We start with an antibody Fv set against a bacteriophage CI repressor helix-turn-helix domain protein from Kordia.

The target: MNDRFKIAIKNSDLSTQKVAESIGLKANTLRKALLRNSLNDGYLILIEQNCGISRKWLKDGVKPIFVDSKENIIKRLIEQNTLEALDKFEKEKIIAYILLKEAEFLKIPAFQSLIDKIKVSAKISDIINRK

The starting design: VH: EVQLVESGGGLIQPGGSLRLSCVVSGFTFSSSIMSWIRQAPGKGLEWVSVIHNVDVTFYADSVKGRFTISRDSSQNTLYLQMNSLRAEDTAVYYCARLNLHLDAWGQGTLVTVSS VL: DIQMTQSPSPLSASVGDRVTITCQASQDDEDDLNWYQQKPGKAPKLLIHDAKKLHAGVPSRFSGSGSGTDFTFTISSLQPEDIATYYCQQRDLPTITFGGGTKVEIK

In silico complex, binder last:
């Protein structure tokens, strides 16, 4: 199983780290399971569905190595992980990115609505504090 | 902030069915790995089930064929359907997020299976 | 099948004592051992992951060590708020296995 996994990795943009992350394992845990030939069938299904590596290839050496086109796998991963990817960033880094790209963000109507809301809140605060 | 809130626990007779819910907030639920863990009164922690970001699920041997873990990502809700309940299923049931570790837990909901 | 043996259970100690809890796994799983604290009537809380890494916001009096099959959890100076049951946990794919727990009490 390990050698067939290495062949699949070599013929793709995947890494052991990426595959392990997609199935909720540490890379070392996946490496050990592959070397011991102890990977449960449910994990073979996870690898196939998330990474496109055929479980028949991993288990029995039956071609094709991949069950889906590389482009379709990438599209599925991008759509699935967009919100998760954003949640992983520290909010300070997101703010720094917005500040670096200010002119682009100011063209977005929803961002302009946020600015207008903040301006209203600031005017109210100024009125309260002018006692 | 991450919040997990279980509900649906109660008193049920042996052989009965019950569905637990866990409503989550503060993280991306649809791509998260989620788990149920239970604790019988005065006993230790026991893993029950896990669900991945696709329809792949795993179960403890003690609950296989009787319990079904599922999710509704549009409602940010994890479920545990419990069928053919037994006295030994009496426990507090926790939902938890598995982010390589069980790093967020709900407060639990009590299930009592008694004649 | 991973079986987890915790000792001692239970444990009584005085405030300020060094408390040591051990966890022995039946199989080697190098770096995927975690420690949880459960206070009475509350949900478990992650303290230590990967045998020795302190989770964010956890006080520095807690520590973990060990590798292979033998792991140690230490409270360097027991505080009254540390009254809890402590669990070790490992993965035996696809399962998650907890130790039996060690209840720590103030004597």
């Amino acid at each position: 199983m390990n050698d067939r996994f290495k062949i699949a990795i070599k013929n793709s943009d995947l890494s052991t780290q990426k595959v392990a992350e997609s199935i909720g394992l540490k890379a070392n845990t996946l490496r050990k399971a592959l070397l011991r030939n102890s990977l449960n069938d449910g994990y073979l299904i996870l690898i196939e569905q998330n990474c496109g590596i055929s479980r028949k290839w991993l288990k029995d050496g039956v071609k094709p190595i991949f069950v889906d086109s590389k482009e379709n796998i990438i599209k599925r991963l991008i759509e699935q992980n967009t919100l998760e990817a954003l949640d992983k960033f520290e909010k300070e880094k997101i703010i720094a990115y917005i500040l670096l790209k200010e002119a682009e963000f100011l063209k977005i109507p929803a961002f302009q609505s946020l600015i207008d809301k903040i301006k209203v809140s600031a005017k109210i605060s100024d009125i309260i504090n002018r006692k | 902030e991450v919040q997990l809130v279980e509900s649906g626990g109660g008193l049920i007779q042996p052989g009965g069915s019950l569905r637990l819910s866990c409503v989550v907030s503060g993280f991306t639920f649809s791509s998260s790995i989620m788990s149920w863990i239970r604790q019988a009164p005065g006993k230790g922690l026991e893993w029950v089930s896990v669900i991945h970001n696709v329809d792949v699920t795993f179960y403890a041997d003690s609950v296989k064929g009787r319990f079904t873990i599922s999710r509704d990502s549009s409602q940010n809700t994890l479920y545990l359907q419990m069928n053919s309940l037994r006295a030994e299923d009496t426990a507090v049931y926790y939902c938890a997020r598995l982010n390589l570790h069980l790093d967020a837990w709900g407060q639990g909901t009590l299930v009592t299976v008694s004649s | 099948d991973i079986q987890m043996t915790q000792s001692p259970s239970p444990l009584s100690a005085s405030v300020g004592d060094r408390v040591t809890i051990t966890c022995q796994a039946s199989q080697d799983d190098e770096d995927d051992l975690n420690w949880y604290q459960q206070k009475p009537g509350k949900a478990p809380k992650l303290l230590i992951h990967d045998a020795k890494k302190l989770h964010a916001g956890v006080p520095s009096r807690f520590s973990g060590s060990g590798s292979g099959t033998d792991f140690t959890f230490t409270i360097s100076s027991l505080q009254p708020e540390d009254i809890a049951t402590y669990y070790c946990q490992q993965r035996d794919l696809p399962t998650i296995t907890f130790g039996g727990g060690t209840k720590v009490e103030i004597k």

Every structure and verdict on binding here is a prediction, untested by experiment. Numbering runs sequentially along each chain. Binder residues carry VH or VL, and unlabelled residues are the target's.

CDR-H2 rests on a helix: VH His52 meets Leu46, VH Val54 meets Gln49, VH Val56 covers Gly42, Ile45 and Leu46, and VH Phe58 lies against Gly42 and Tyr43. At a target loop, VH Leu100 touches Leu25 and Lys26, and that lysine also makes a salt bridge with VL Asp50 and a backbone hydrogen bond with VL Asp31. In CDR-L3, VL Arg91 hydrogen-bonds to Tyr43 and the Gly24 backbone, VL Leu93 leans on Leu25, Thr29 and Tyr43, and VL Pro94 meets Asn40.

## Trial 1: Charges near Lys26

Per the model, combining VH Phe27Trp, VH Val56Thr, VH Leu100Glu and VL Asp32Lys probably lowers affinity sharply. No reliable pose emerges, so we can only reason from the old contacts. Two nonpolar contact residues turn polar, and a positive charge arrives near Lys26. Either could hurt.

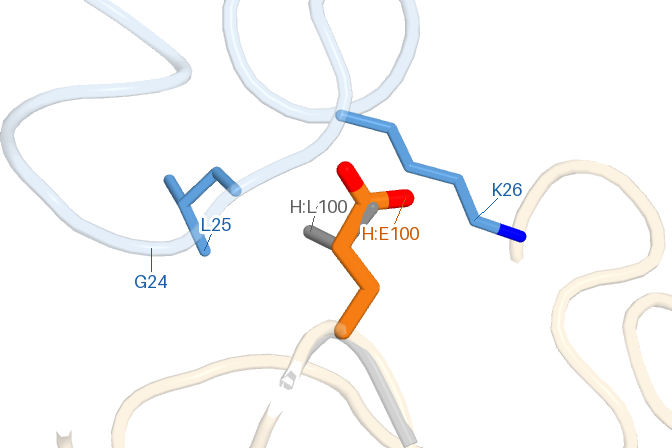
VH Leu100Glu is overlaid on the earlier pose near Gly24, Leu25 and Lys26, with the old side chain gray, the new one orange and target residues blue. Here and below, any dashes link polar atoms that lie close in one sampled model; the discussion ignores those that don't recur across predictions.

## Trial 2: Conservative substitutions

With VH Phe27Leu, VH Phe58Tyr, VL Asp28Asn and VL Asp31Glu, the predicted association deteriorates badly. The model cannot place the binder with confidence. An added hydroxyl might crowd the ring's seat on Gly42 and Tyr43, but the swap at VL Asp31 also alters a partner of Lys26.

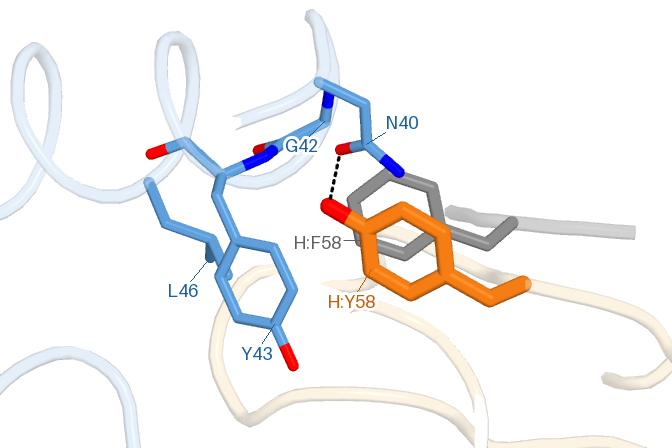
VH Phe58Tyr is shown with Asn40, Gly42, Tyr43 and Leu46.

## Trial 3: A shorter branch in CDR-L3

With VH Thr28Met and VL Leu93Val in place, predicted binding falls. Again the pose is uncertain. VH Thr28 only grazes Leu83, so my suspicion goes to the valine, which may fill leucine's place against Leu25, Thr29 and Tyr43 poorly.

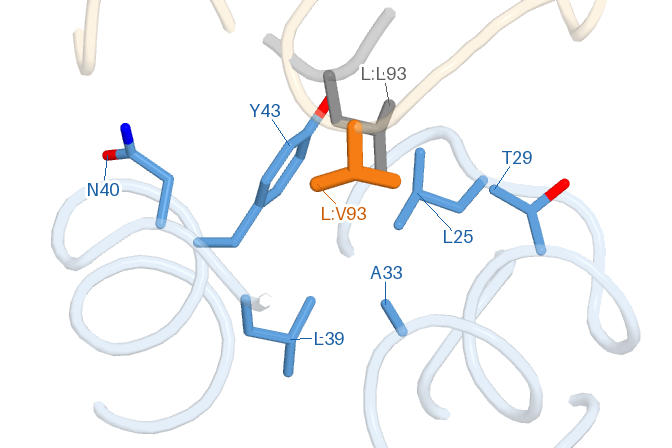
VL Leu93Val is shown with Leu25, Thr29 and Tyr43.

## Trial 4: The rim

VH Ser31Asn and VL Glu30Asp, when placed in the incumbent, our best design so far, leave modelled binding about where it was. The VH position loses a faint touch on Asn81. The shorter VL acid keeps its charge, still brushes Lys32 and now brushes Asn28, while VL Asp32 settles against Lys26. These marginal changes seem to matter little, and we keep neither swap.

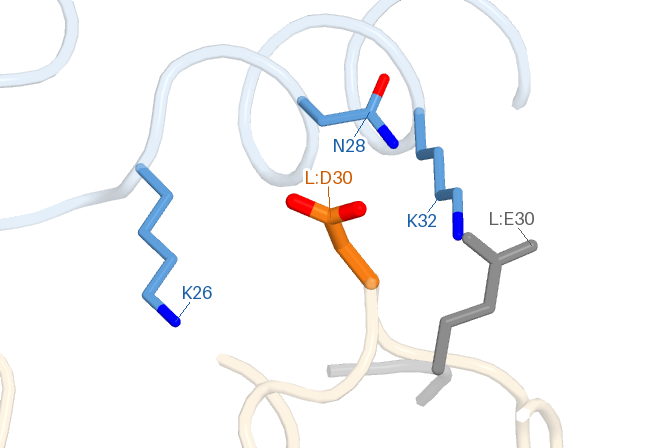
VL Glu30Asp is shown with Lys26, Asn28 and Lys32.

## Trial 5: More bulk

The variant with VH Val54Ile and VL Arg91Trp is thought to be far less able to bind. It has no dependable pose. Tryptophan is unlikely to reproduce arginine's bonds to Gly24 and Tyr43, and isoleucine adds nonpolar bulk beside polar Gln49. We cannot separate the two effects.

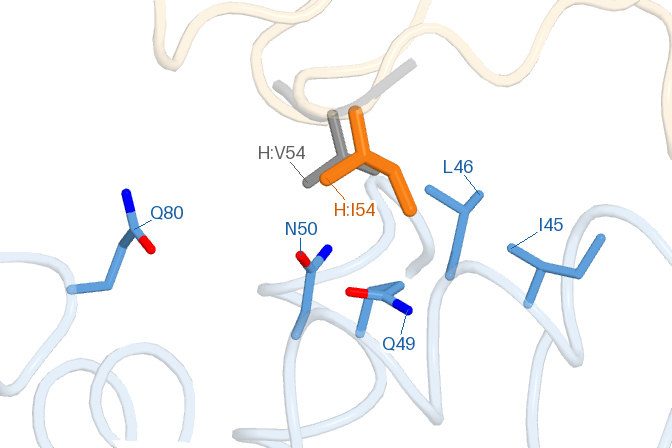
VH Val54Ile is shown with Leu46, Gln49 and Asn50.

## Trial 6: An amide in CDR-L3

Per the model, VH Thr57Ala with VL Leu93Asn probably boosts affinity. The asparagine gives up Thr29, stays against Leu25 and Tyr43, and adds a hydrogen bond to Tyr43. That tyrosine also gains VL Pro94 as a neighbour and loses VH Phe58. The VH swap has no steady contact before or after, making the amide the likelier contributor, though that is an inference. Both enter the incumbent.

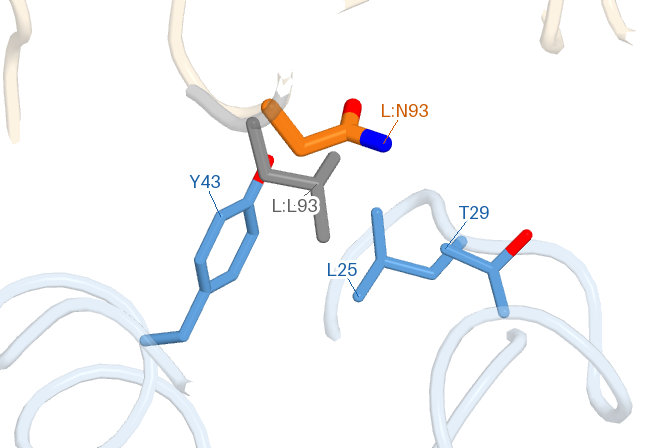
VL Leu93Asn is shown with Leu25, Thr29 and Tyr43.

## Trial 7: Moving an acid

With VL Glu30Leu and VL Arg91Glu, the computed association seems to deteriorate severely. No convincing pose remains. In the incumbent, VL Glu30 lies against Lys32, where an acid makes sense. VL Arg91 bonds to the Gly24 backbone, and glutamate cannot donate a hydrogen bond in its place.

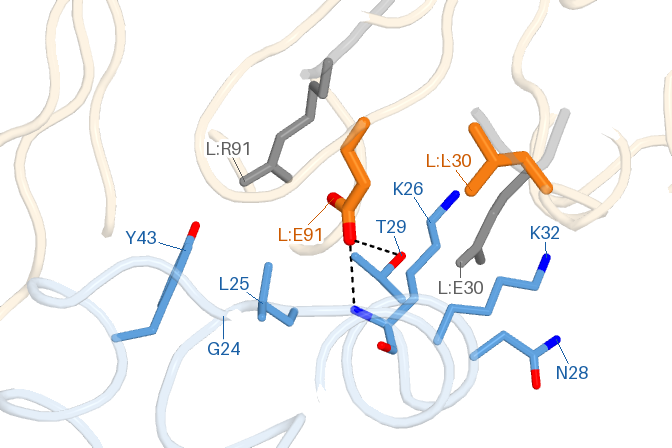
VL Glu30Leu and VL Arg91Glu are shown with Gly24, Asn28, Lys32 and Tyr43.

## Trial 8: Along the helix

With VH Val54Leu, VH Val56Leu, VH Phe58Asp and VL Pro94Val in place, predicted binding falls steeply. The pose is unresolved. Aspartate is a poor stand-in for a ring lying on Gly42 and Leu46, but the larger leucines, or losing the proline against Asn40 and Tyr43, could also be responsible.

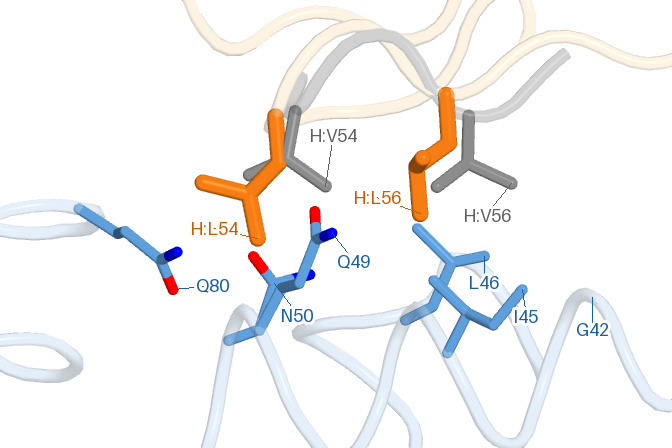
VH Val56Leu and VH Val54Leu are overlaid on the earlier pose near Gly42, Ile45, Leu46 and Gln49.

## Trial 9: Polar side chains on both chains

VH Asn53Ser, VH Val54Ser, VL Arg91Gln and VL Pro94Asp, when placed in the incumbent, shift predicted binding favorably. VH Ser54 hydrogen-bonds to Gln49, which valine only skimmed. VL Gln91 bonds to Tyr43 in place of arginine's link to Gly24, and VL Asp94 adds a hydrogen bond to Asn40. VH Ser53 makes no steady contact.

Around them, VH Phe58 gains Asn40 and Tyr43, and VH Leu100 gains Gly24, while VL Asn93 lets go of Leu25 and Tyr43. Matching polar groups to polar partners plausibly explains the gain, though no swap is isolated. All four carry forward.

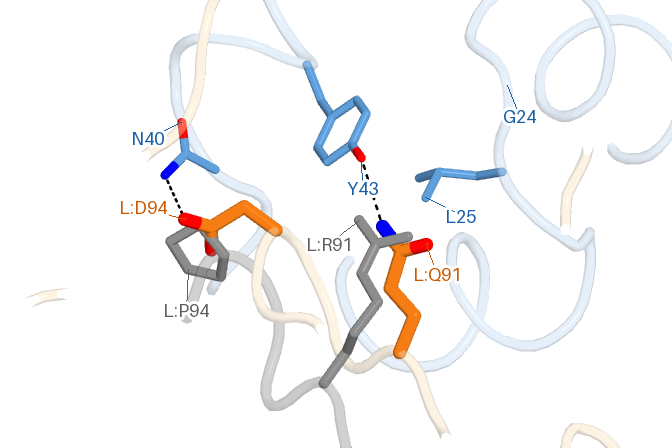
VL Arg91Gln and VL Pro94Asp are shown with Gly24, Leu25, Asn40 and Tyr43.

## Trial 10: A ring in CDR-L1

The VL Glu30Phe variant is thought to leave this binder less able to bind. The ring keeps the contact with Asn28 and adds Lys32, and new contacts form with Ile23, Gly24 and Arg36. However, hydrogen bonds break between VL Gln27 and Arg36, VL Asp28 and Lys32, and VL Asp32 and Asn28. With only one swap, we can assign the loss, and I infer that the ring unsettles this polar network. We keep glutamate.

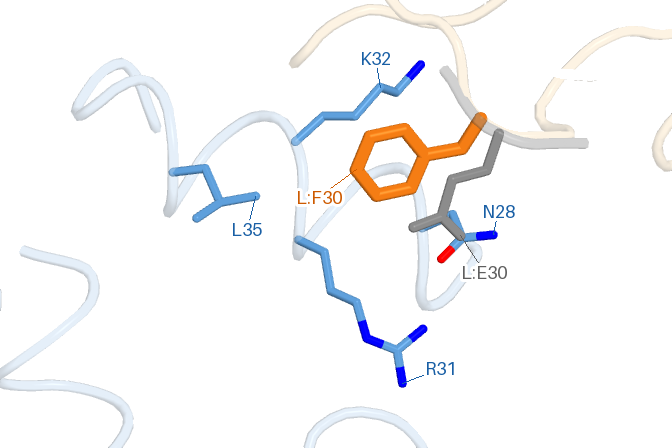
VL Glu30Phe is shown with Asn28, Arg31 and Lys32, the old binder overlaid on the new pose.

## Trial 11: Around Gly24 and Tyr43

Per the model, VH Ile33Lys with VL Gln91Tyr probably lowers affinity a great deal. There is no trustworthy pose. Lysine brings charge where isoleucine brushes Ile23 and Gly24, and tyrosine may be too large to preserve glutamine's bond to Tyr43.

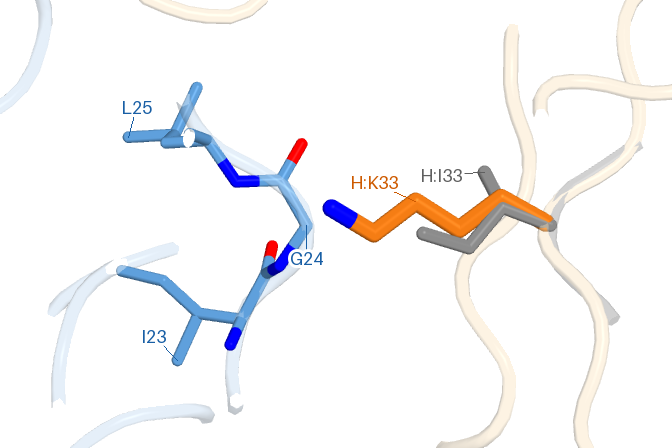
VH Ile33Lys is overlaid on the earlier pose near Ile23, Gly24 and Leu25.

## Trial 12: Charges in CDR-H3 and CDR-L1

With VH His101Lys and VL Asp29Ile, the modelled association seems to hold. The VH position has no steady contact either way. Isoleucine forfeits the salt bridge to Lys32, but VL Asp32 trades its bond to Asn28 for a salt bridge with Lys26, perhaps compensating. The incumbent stays.

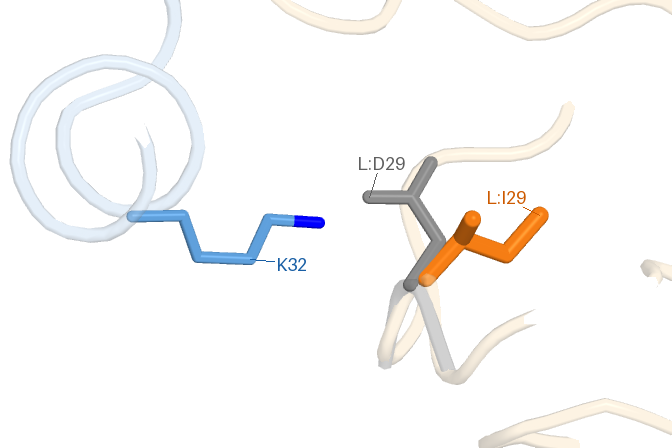
VL Asp29Ile is shown with Lys32, the old binder overlaid on the new pose.

## Trial 13: Either side of Asn40

With VH Phe58Ile and VL Asn93Arg in place, predicted binding drops heavily. The model finds no firm placement. In the incumbent, VL Asn93 now bonds to the backbone of Ser38 and Asn40 and touches Leu39, a fit that arginine may overshoot. Isoleucine also removes the flat ring from Asn40, Gly42 and Tyr43.

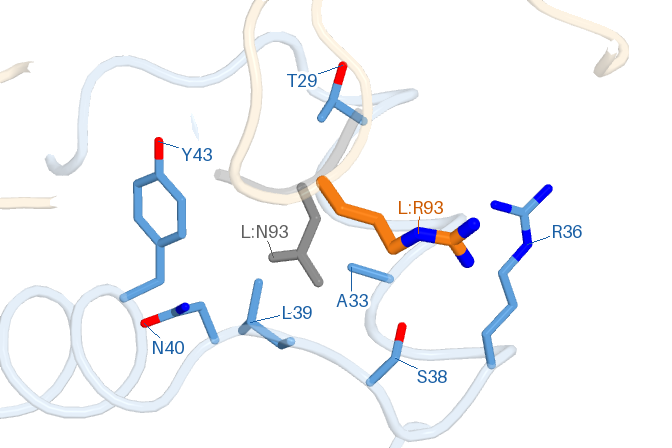
VL Asn93Arg is overlaid on the earlier pose near Arg36, Ser38, Leu39 and Asn40.

## Trial 14: Further along CDR-L3

VL Thr95Ile, when placed in the incumbent, shifts computed binding favorably. Neither side chain steadily touches the target, so the contacts do not explain it. An effect on loop shape is only a guess. We carry the isoleucine forward.

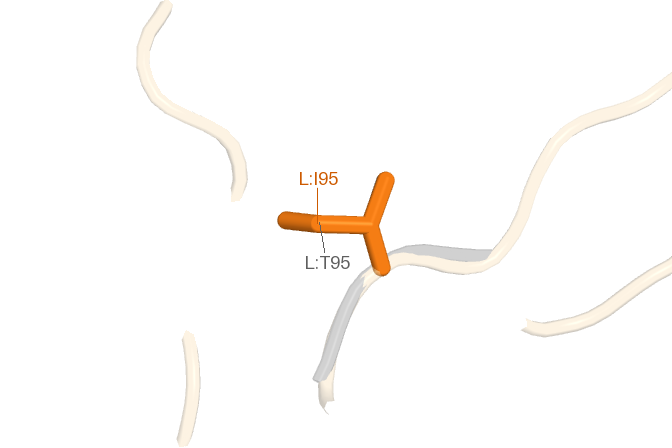
VL Thr95Ile is shown, with no target residue close enough to draw.

## Trial 15: Across three polar patches

The variant with VH Ser54Ile, VL Asp29Ile, VL His55Tyr and VL Asn93Gly is thought to be much less able to bind. No credible pose appears. The swaps remove side chains that bond to Gln49, to Asn28 and Lys32, and to the Ser38 and Asn40 backbone. VL Asp29Ile was tolerated earlier and VL His55 has no steady contact, so I suspect the other two swaps more.

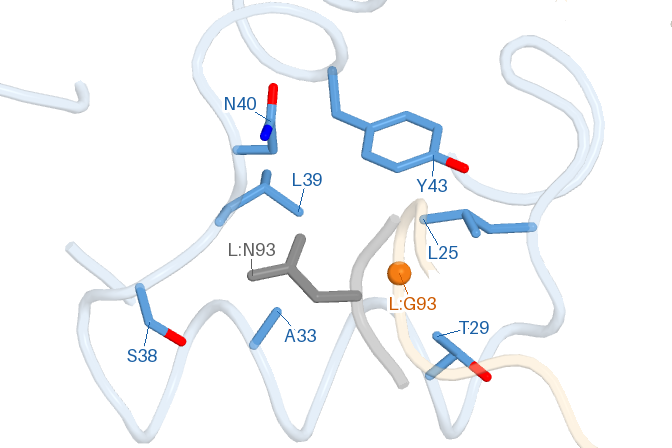
VL Asn93Gly is overlaid on the earlier pose near Ser38, Leu39 and Asn40.

## What the target asks for

The best design is the one from trial 14: VH: EVQLVESGGGLIQPGGSLRLSCVVSGFTFSSSIMSWIRQAPGKGLEWVSVIHSSDVAFYADSVKGRFTISRDSSQNTLYLQMNSLRAEDTAVYYCARLNLHLDAWGQGTLVTVSS VL: DIQMTQSPSPLSASVGDRVTITCQASQDDEDDLNWYQQKPGKAPKLLIHDAKKLHAGVPSRFSGSGSGTDFTFTISSLQPEDIATYYCQQQDNDIITFGGGTKVEIK

It carries VH Asn53Ser, VH Val54Ser and VH Thr57Ala, with VL Arg91Gln, VL Leu93Asn, VL Pro94Asp and VL Thr95Ile. Its predicted binding is far better than the start's, with moderate confidence in the interface.

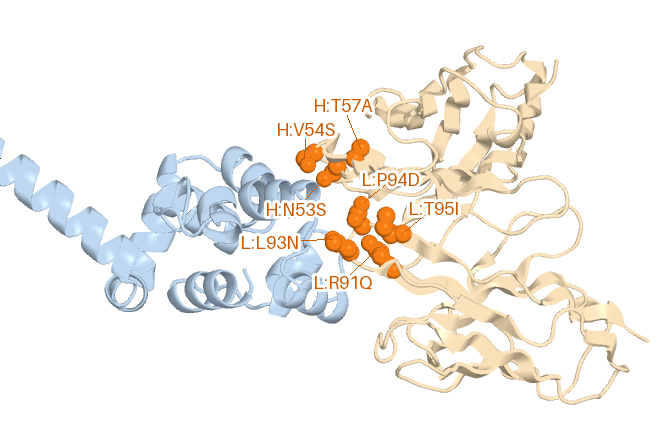
The final complex shows the target in pale blue, the binder in pale orange and the side chains changed from the start as orange spheres.

The predictions favor nonpolar contacts flanked by compact polar partners. Keep VH His52, VH Val56 and VH Phe58 on the helix around Gly42 and Leu46, and VH Leu100 on the loop from Gly24 to Lys26. Offer hydrogen bonds from VH Ser54 to Gln49, VL Gln91 to Tyr43, VL Asn93 to the Ser38 and Asn40 backbone, and VL Asp94 to Asn40. Meet Lys26, Lys32 and Arg36 with acids, here VL Asp50, VL Asp29 and VL Asp92, though the Lys32 bridge appears negotiable. Isoleucine is favored at VL 95, for reasons unknown.

The clearest thing to avoid is phenylalanine at VL 30. With less certainty, since these swaps came in groups, the predictions also discourage replacing VH Phe58, putting larger nonpolar side chains at VH 54, placing an aromatic or an acid at VL 91, and using valine, arginine or glycine at VL 93.